The surface covered by the binder in this study was a patchwork of loops, short helical stretches and a little strand on a Rid family hydrolase from Alphaproteobacteria. It mixed aromatic and aliphatic side chains with polar groups and several glycines, which leave the backbone accessible. The binder was a nanobody of 117 residues. Every structure, and every rise, fall or lack of change in affinity, was estimated by computation rather than measured.

Target sequence: MTSQLKAIVPAGMEGAGPAYGFAPGRVAGGFLFVAGQIGMDRNGNLGQTVQEQASMALNNLELVLKEAGCTLADVVVLNTFHVGDCTTVNEWFLPLKKDIFPAPYPAWTSMGITSLAIPGVLIEISAIAEMPNMRAG

Starting nanobody: EVQLVESGGGLVQTGGSLRLSCTASGSISKFEVMGWYRQVPGTQYELVAGIWSSGSIKYEDSVKGRFTISRDNAKNTLYLQMNSLKPEDTGMYYCAGILNIFGFDSWGQGTQVTVSS

Folding the sequences together gives this model.
Amino acid sequence: MTSQLKAIVPAGMEGAGPAYGFAPGRVAGGFLFVAGQIGMDRNGNLGQTVQEQASMALNNLELVLKEAGCTLADVVVLNTFHVGDCTTVNEWFLPLKKDIFPAPYPAWTSMGITSLAIPGVLIEISAIAEMPNMRAG
Amino acid sequence: EVQLVESGGGLVQTGGSLRLSCTASGSISKFEVMGWYRQVPGTQYELVAGIWSSGSIKYEDSVKGRFTISRDNAKNTLYLQMNSLKPEDTGMYYCAGILNIFGFDSWGQGTQVTVSS
């Protein structure tokens, strides 16, 4: 019952949690746990390519990070789920990821999957970030 | 962007009834969930009644049997019939459209319901 157990809910995401039983972000133990994000805009439009969807998903991840007072540099775990055969994903995703996440880099898990919950979604990204006030002491 | 406008709130005595309406500026069929929300302490909202695109309906326990949610997709309108109102039903009621579990919500500005003893 402390701010450490607080749900993190960016503007425009307040209804889905009560409807589906989840939070966009949860703070616990000095960490922010960010629910999976996809490449969808505020109007429900998906990115037209997997590259566009990936960039949009990272932008949506950043919305949750910012609401908690975190930045992409605070991300210590990154999980990416790629629809279909992911053996060529690194040709485009590695440069994108390296431009966004600085050293010492998040612990990254990447895997190919059969499908995601919304038709046409090609990538989902979840993360864990370290809360800044736990570092600076 | 779909705009939502609520109406039908007001002052009513305990045991009375109100019907809330929510009219959308565009199609409501794109929303996976249409719902009526009320604010709880802080910035949190509770789902009072929701209707899914499948037709499934869910109510908050305290309103079951007293409230009925319905929609008219042709008129882009969501309704909440509120019967047997109690003082604890008092609050600001918001209409919201939820595109899907990942999407952003569309929200109305709210309509006040006040139930006097």
């Amino acid at each position: 019952m402390t701010s450490q157990l607080k749900a993190i809910v960016p503007a425009g995401m307040e209804g889905a949690g009560p409807a589906y039983g989840f939070a966009p972000g949860r703070v616990a133990g000095g960490f922010l746990f960010v629910a999976g994000q996809i490449g969808m805009d505020r109007n429900g439009n998906l990115g037209q390519t997997v590259q566009e969807q990936a960039s949009m998903a990272l932008n949506n991840l950043e919305l949750v990070l910012k609401e908690a007072g975190c930045t992409l540099a605070d991300v210590v775990v990154l999980n990416t789920f790629h629809v279909g055969d992911c053996t060529t994903v690194n040709e485009w995703f590695l440069p994108l990821k390296k431009d966004i996440f600085p050293a010492p880099y998040p612990a990254w898990t990447s895997m190919g999957i059969t499908s995601l919950a919304i038709p046409g979604v090609l990538i989902e990204i979840s993360a864990i970030a370290e809360m800044p006030n736990m570092r600076a002491g | 962007e779909v705009q939502l406008v609520e109406s039908g709130g007001g002052l009513v005595q305990t045991g009375g009834s109100l019907r809330l309406s929510c009219t959308a500026s565009g199609s409501i069929s794109k929303f996976e969930v249409m719902g009526w929300y009320r604010q709880v302490p802080g910035t949190q909202y509770e789902l009072v009644a929701g209707i899914w695109s499948s037709g499934s309906i869910k109510y908050e326990d305290s309103v079951k049997g007293r409230f009925t949610i319905s929609r008219d997709n042709a008129k882009n309108t969501l309704y909440l019939q509120m019967n047997s109102l109690k003082p604890e039903d008092t609050g600001m009621y918001y209409c919201a459209g939820i595109l899907n579990i990942f999407g952003f919500d569309s929200w109305g500005q709210g309509t006040q319901v006040t139930v006097s003893s």

Numbering ran sequentially along each chain, without an antibody scheme. At the start, the binder's CDR1 lay against target Tyr20, CDR2 met Ala19, and CDR3 reached from Gly12 to Ile118, with framework residues along the edge. Each variant was made from, and compared with, the best design so far, called the baseline.

The first variant combined V33S in CDR1 with N100Q in CDR3, and predicted affinity increased. Binder Val33 had rested against target Tyr20, whereas serine hydrogen-bonded to it, as did binder Trp52. Gln100 kept the asparagine's contacts with target Met40 and Ile118. Elsewhere, the binder gained hydrogen bonds to target Asn43 and lost one to Gly15. This comparison could not divide the credit between the mutations, and both entered the baseline.

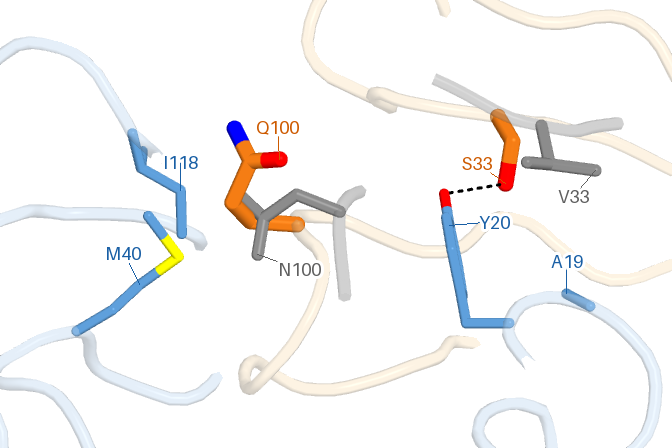
V33S and N100Q near target Ala19, Tyr20, Met40 and Ile118, with old side chains gray, new ones orange and target residues blue. Only one of the repeated predictions is pictured each time, with dashes for its possible hydrogen bonds; the text follows the consensus of the predictions, so the two can differ.

Pairing S33I with W52V in CDR2 caused a large decrease in predicted affinity. No reliable pose emerged, so the new contacts were unknown. Both original side chains had hydrogen-bonded to target Tyr20, which neither aliphatic replacement could do, and valine offered far less surface than tryptophan. Either mutation might have been responsible.

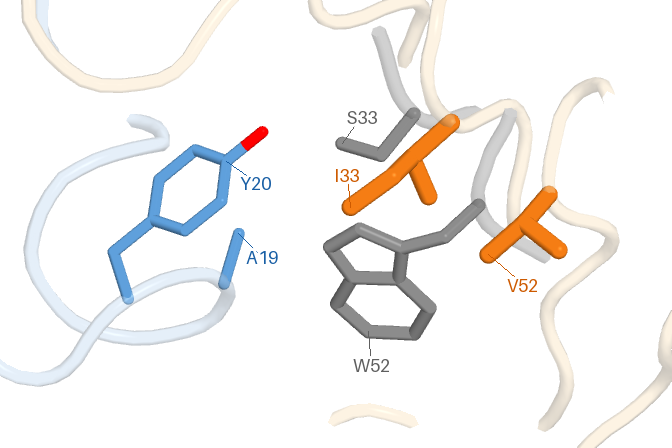
S33I and W52V beside target Ala19 and Tyr20.

With the reversion S33V alone, predicted affinity decreased. Valine traded the hydrogen bond to target Tyr20 for nonpolar contact, and binder Trp52 lost touch with that tyrosine. Because Gln100 stayed, this variant isolated a benefit of Ser33, probably that of a small polar partner for the tyrosine.

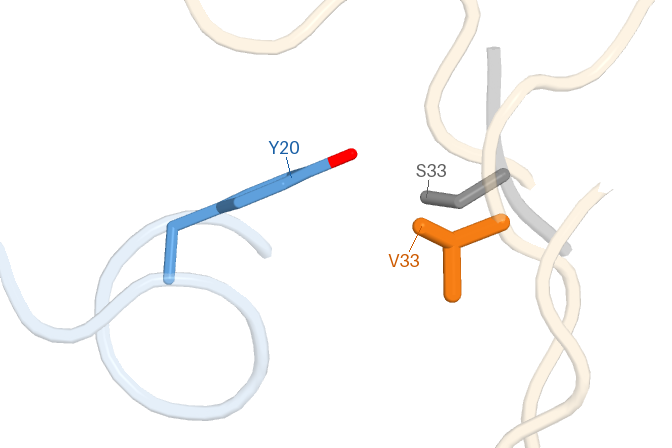
S33V beside target Tyr20.

F104M, in CDR3, sharply decreased predicted affinity. The binder's phenylalanine had sat among target Gly12, Met13, Asp41, Arg42, Asn60 and Leu63, while methionine reached only Met40, Asp41 and Arg42. A slender, flexible chain apparently could not span this pocket as the ring had.

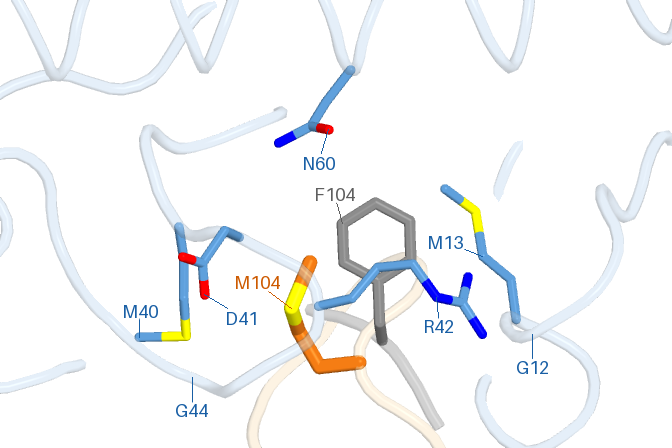
F104M among target Gly12, Met13, Met40, Asp41, Arg42 and Asn60.

After I101M, predicted affinity was essentially unchanged. Methionine kept the isoleucine's contact with target Tyr20 but gave up Phe22 and Ile118, and binder Trp52 lost its hydrogen bond to Tyr20. Those interactions seemed dispensable here, or were offset by a new contact between binder Glu32 and Tyr20. The baseline retained Ile101.

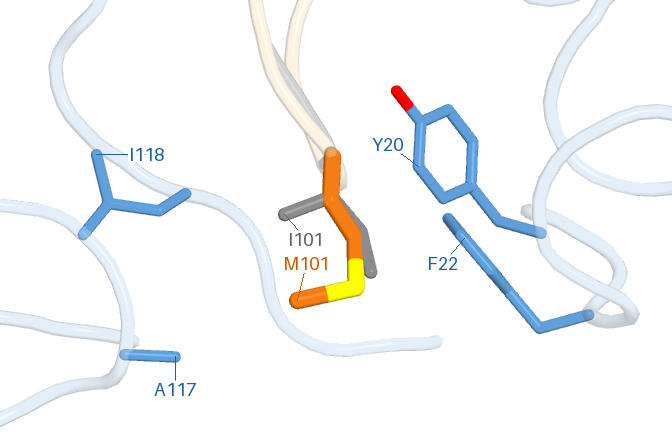
I101M near target Tyr20, Phe22 and Ile118.

The mutation I98F brought a steep decrease in predicted affinity. The binder's isoleucine had nestled against target Gly15 and Tyr20, and with phenylalanine the complex could not be modelled with confidence. The rigid ring may have been too bulky for a space so close to the target backbone.

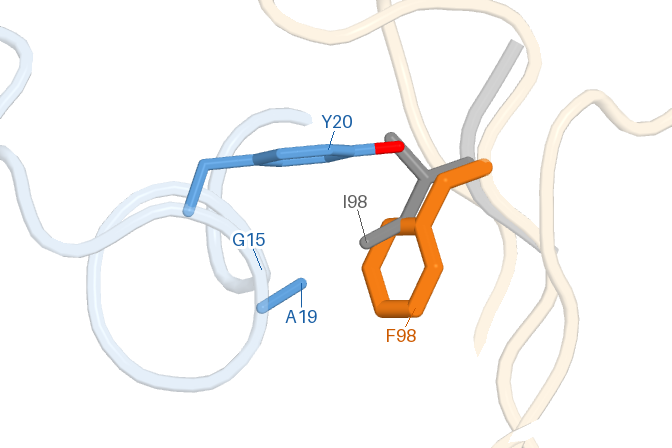
I98F near target Gly15, Ala19 and Tyr20.

When I98D was combined with F102M, predicted affinity decreased greatly, and the binding pose was again uncertain. Aspartate put a charge where isoleucine had made nonpolar contacts, while methionine replaced a ring that had leaned on target Phe22 and Ile38. Both were plausible costs, but they could not be separated.

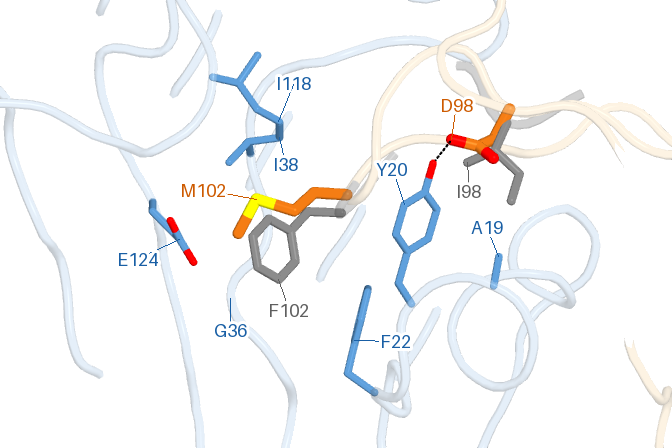
I98D and F102M near target Tyr20, Phe22, Ile38 and Ile118.

L99W increased predicted affinity. Like the leucine before it, the tryptophan lay against target Asn43 and Gly44. Binder Phe104 gained contact with target Met40, although binder Lys30 lost its hydrogen bond to the Asn43 backbone. The broad, flat indole probably covered this loop more fully, and Trp99 joined the baseline.

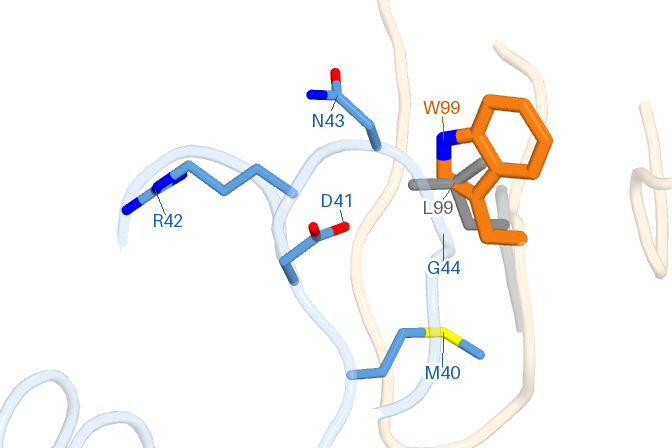
L99W beside the target loop from Met40 to Gly44.

Introducing I101F and F104Y together decreased predicted affinity by a large margin. Binder Phe101 kept target Tyr20 and Ile118 but lost Phe22. Tyr104 gained a hydrogen bond to target Asn60 while losing Met40 and Leu63. Crowding at 101 or a poorly accommodated hydroxyl at 104 could have been the cause; the new hydrogen bond did not rescue the pair.

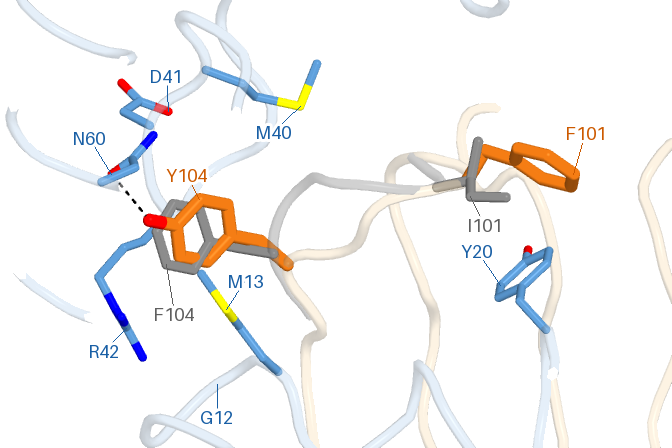
I101F and F104Y near target Gly12, Met13, Tyr20, Arg42 and Asn60.

For F102L with D105F, the decrease in predicted affinity was also large. Binder Leu102 still met target Phe22 and Ile38 and added Ile118, though Ile101 lost Phe22. Phe105 preserved the main-chain hydrogen bond to target Gly12, but lacked the aspartate's hydrogen bonds to the backbone of Glu14 and Gly15. Their loss was a likely cost, although Leu102 could have contributed.

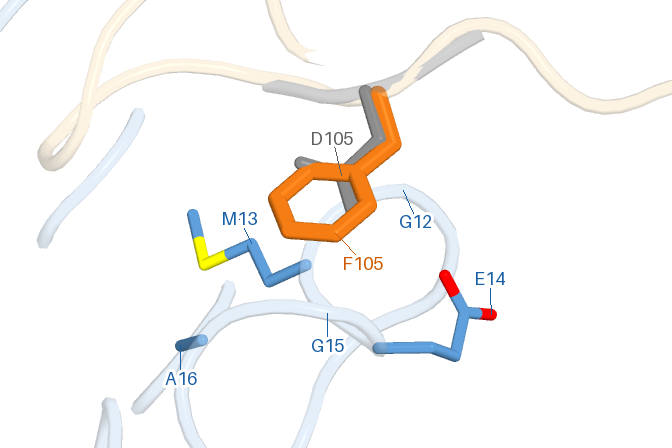
D105F beside the target segment from Gly12 to Ala16.

Predicted affinity decreased with F104T. The binder's threonine hydrogen-bonded to the backbone of target Asp41 but made none of the ring's packing contacts, presumably leaving the pocket underfilled. The contacts did not make clear why the penalty was milder than methionine's had been against an earlier baseline.

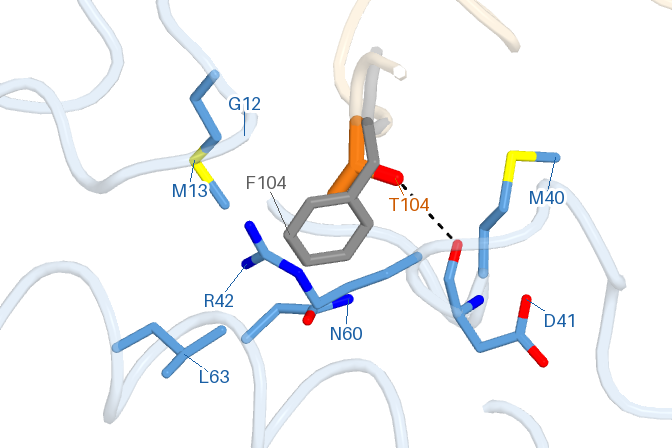
F104T among target Gly12, Met13, Asp41, Arg42, Asn60 and Leu63.

The double mutation I98L and W99S gave a decrease in predicted affinity. Binder Leu98 retained the contacts with target Gly15 and Tyr20, whereas Ser99 only grazed Met40 and Gly44, and Phe104 lost Met40. Removal of the indole from the loop was the likelier explanation, but leucine was not tested alone.

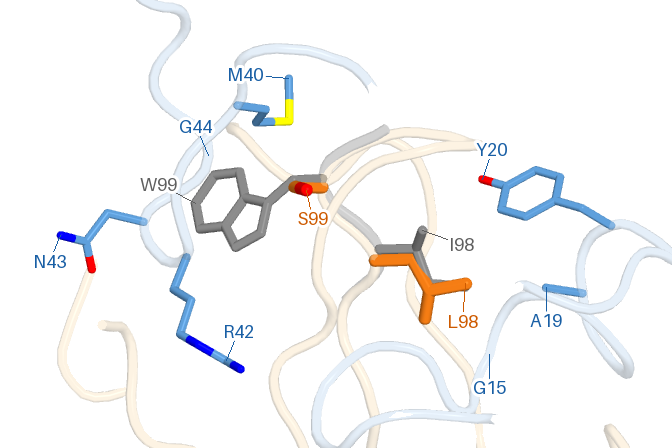
I98L and W99S near target Gly15, Tyr20, Asn43 and Gly44.

With F104W, predicted affinity increased. The binder's tryptophan kept the ring contacts with target Gly12, Met13, Asp41, Arg42, Asn60 and Leu63, and formed hydrogen bonds to Asn60 and the Met40 backbone. Tyrosine had also bonded to Asn60 but had lost Leu63, so the advantage seemed to lie in adding polar interactions while still filling the pocket. Trp104 was carried forward.

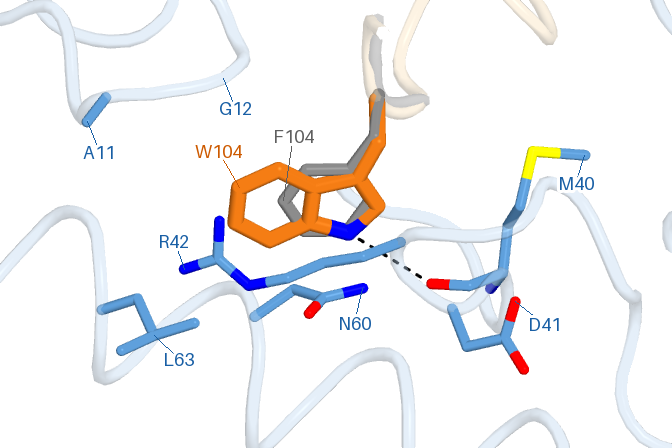
F104W among target Gly12, Met40, Asp41, Arg42, Asn60 and Leu63.

S33K together with S106F decreased predicted affinity severely, leaving no trustworthy model of the complex. Lysine put a long, charged chain in place of the serine bonded to target Tyr20. Phenylalanine added bulk where binder Ser106 had only brushed target Arg42. Either might have disrupted the fit.

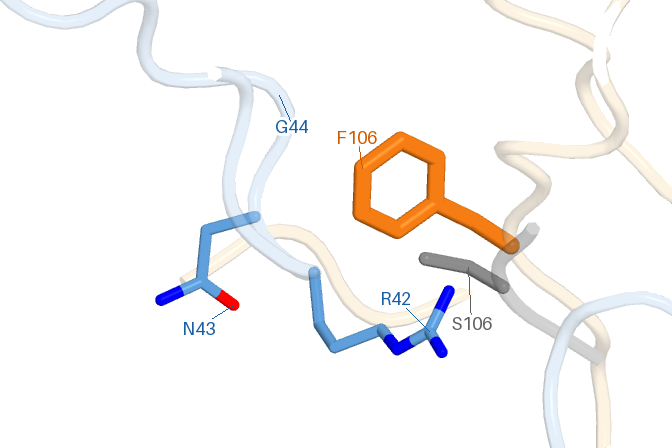
S106F near target Arg42, Asn43 and Gly44.

A decrease in predicted affinity followed Q100Y. The binder's tyrosine touched target Met40 and Ile118 just as glutamine had. Elsewhere, binder Glu32 even gained a hydrogen bond to target Tyr20, and Trp104 packed against Met40. The contacts therefore did not explain the result.

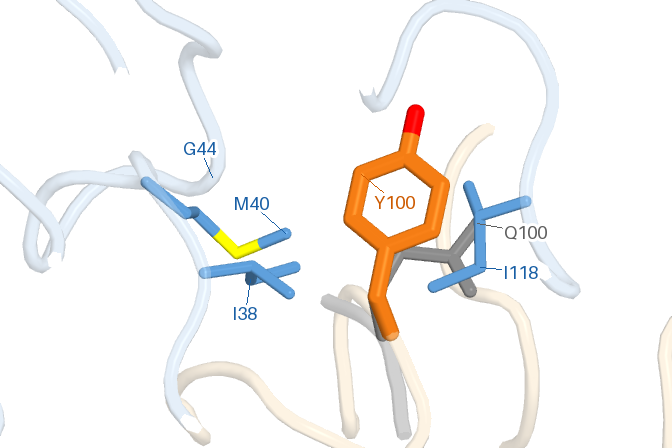
Q100Y near target Ile38, Met40, Gly44 and Ile118.

On its own, D105L produced a large decrease in predicted affinity. Leucine kept only the main-chain hydrogen bond to target Gly12, losing the packing against Gly12 and Met13 and the hydrogen bonds to Glu14 and Gly15. Binder Trp52, Ile101 and Trp104 also lost interactions. As the phenylalanine variant had hinted, the aspartate probably anchored CDR3 to the target backbone, which outweighed any repulsion from the nearby target Glu14.

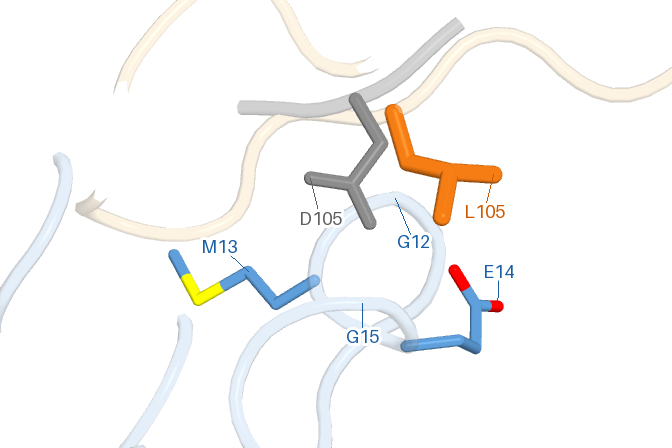
D105L beside target Gly12, Met13, Glu14 and Gly15.

The best design overall carried V33S, L99W, N100Q and F104W. Its predicted affinity was far higher than that of the starting nanobody, and its interface was modelled with confidence.

Final nanobody: EVQLVESGGGLVQTGGSLRLSCTASGSISKFESMGWYRQVPGTQYELVAGIWSSGSIKYEDSVKGRFTISRDNAKNTLYLQMNSLKPEDTGMYYCAGIWQIFGWDSWGQGTQVTVSS

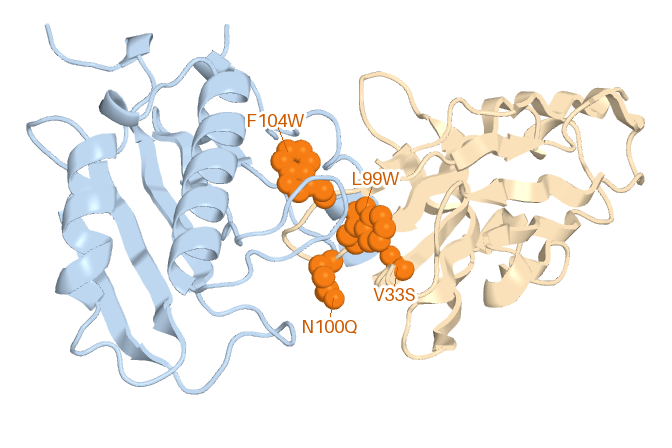
The whole final complex, with the target pale blue, the binder pale orange and side chains that differ from the start as orange spheres.

For this target, the predictions favored an interface carried mainly by CDR3. Binder position 104 called for a large aromatic that could also hydrogen-bond, with tryptophan filling the pocket between target Met13, Arg42 and Asn60. Position 105 favored aspartate against the backbone of Glu14 and Gly15, and position 99 a broad ring over Asn43 and Gly44. Around target Tyr20, the preferred arrangement was a small polar serine at 33 and a branched aliphatic residue at 98. Glutamine did better than tyrosine at 100, while 101 accepted isoleucine or methionine. Trp52 and Phe102 appeared worth keeping, though neither was changed alone.

The predictions argued against smaller side chains at 104, an aromatic ring at 98, and hydrophobic replacements for Ser33 or Asp105. Added bulk was favored only where a broad side chain appeared to fit and the polar contacts with the target's tyrosine and the Gly12 to Gly15 backbone were preserved.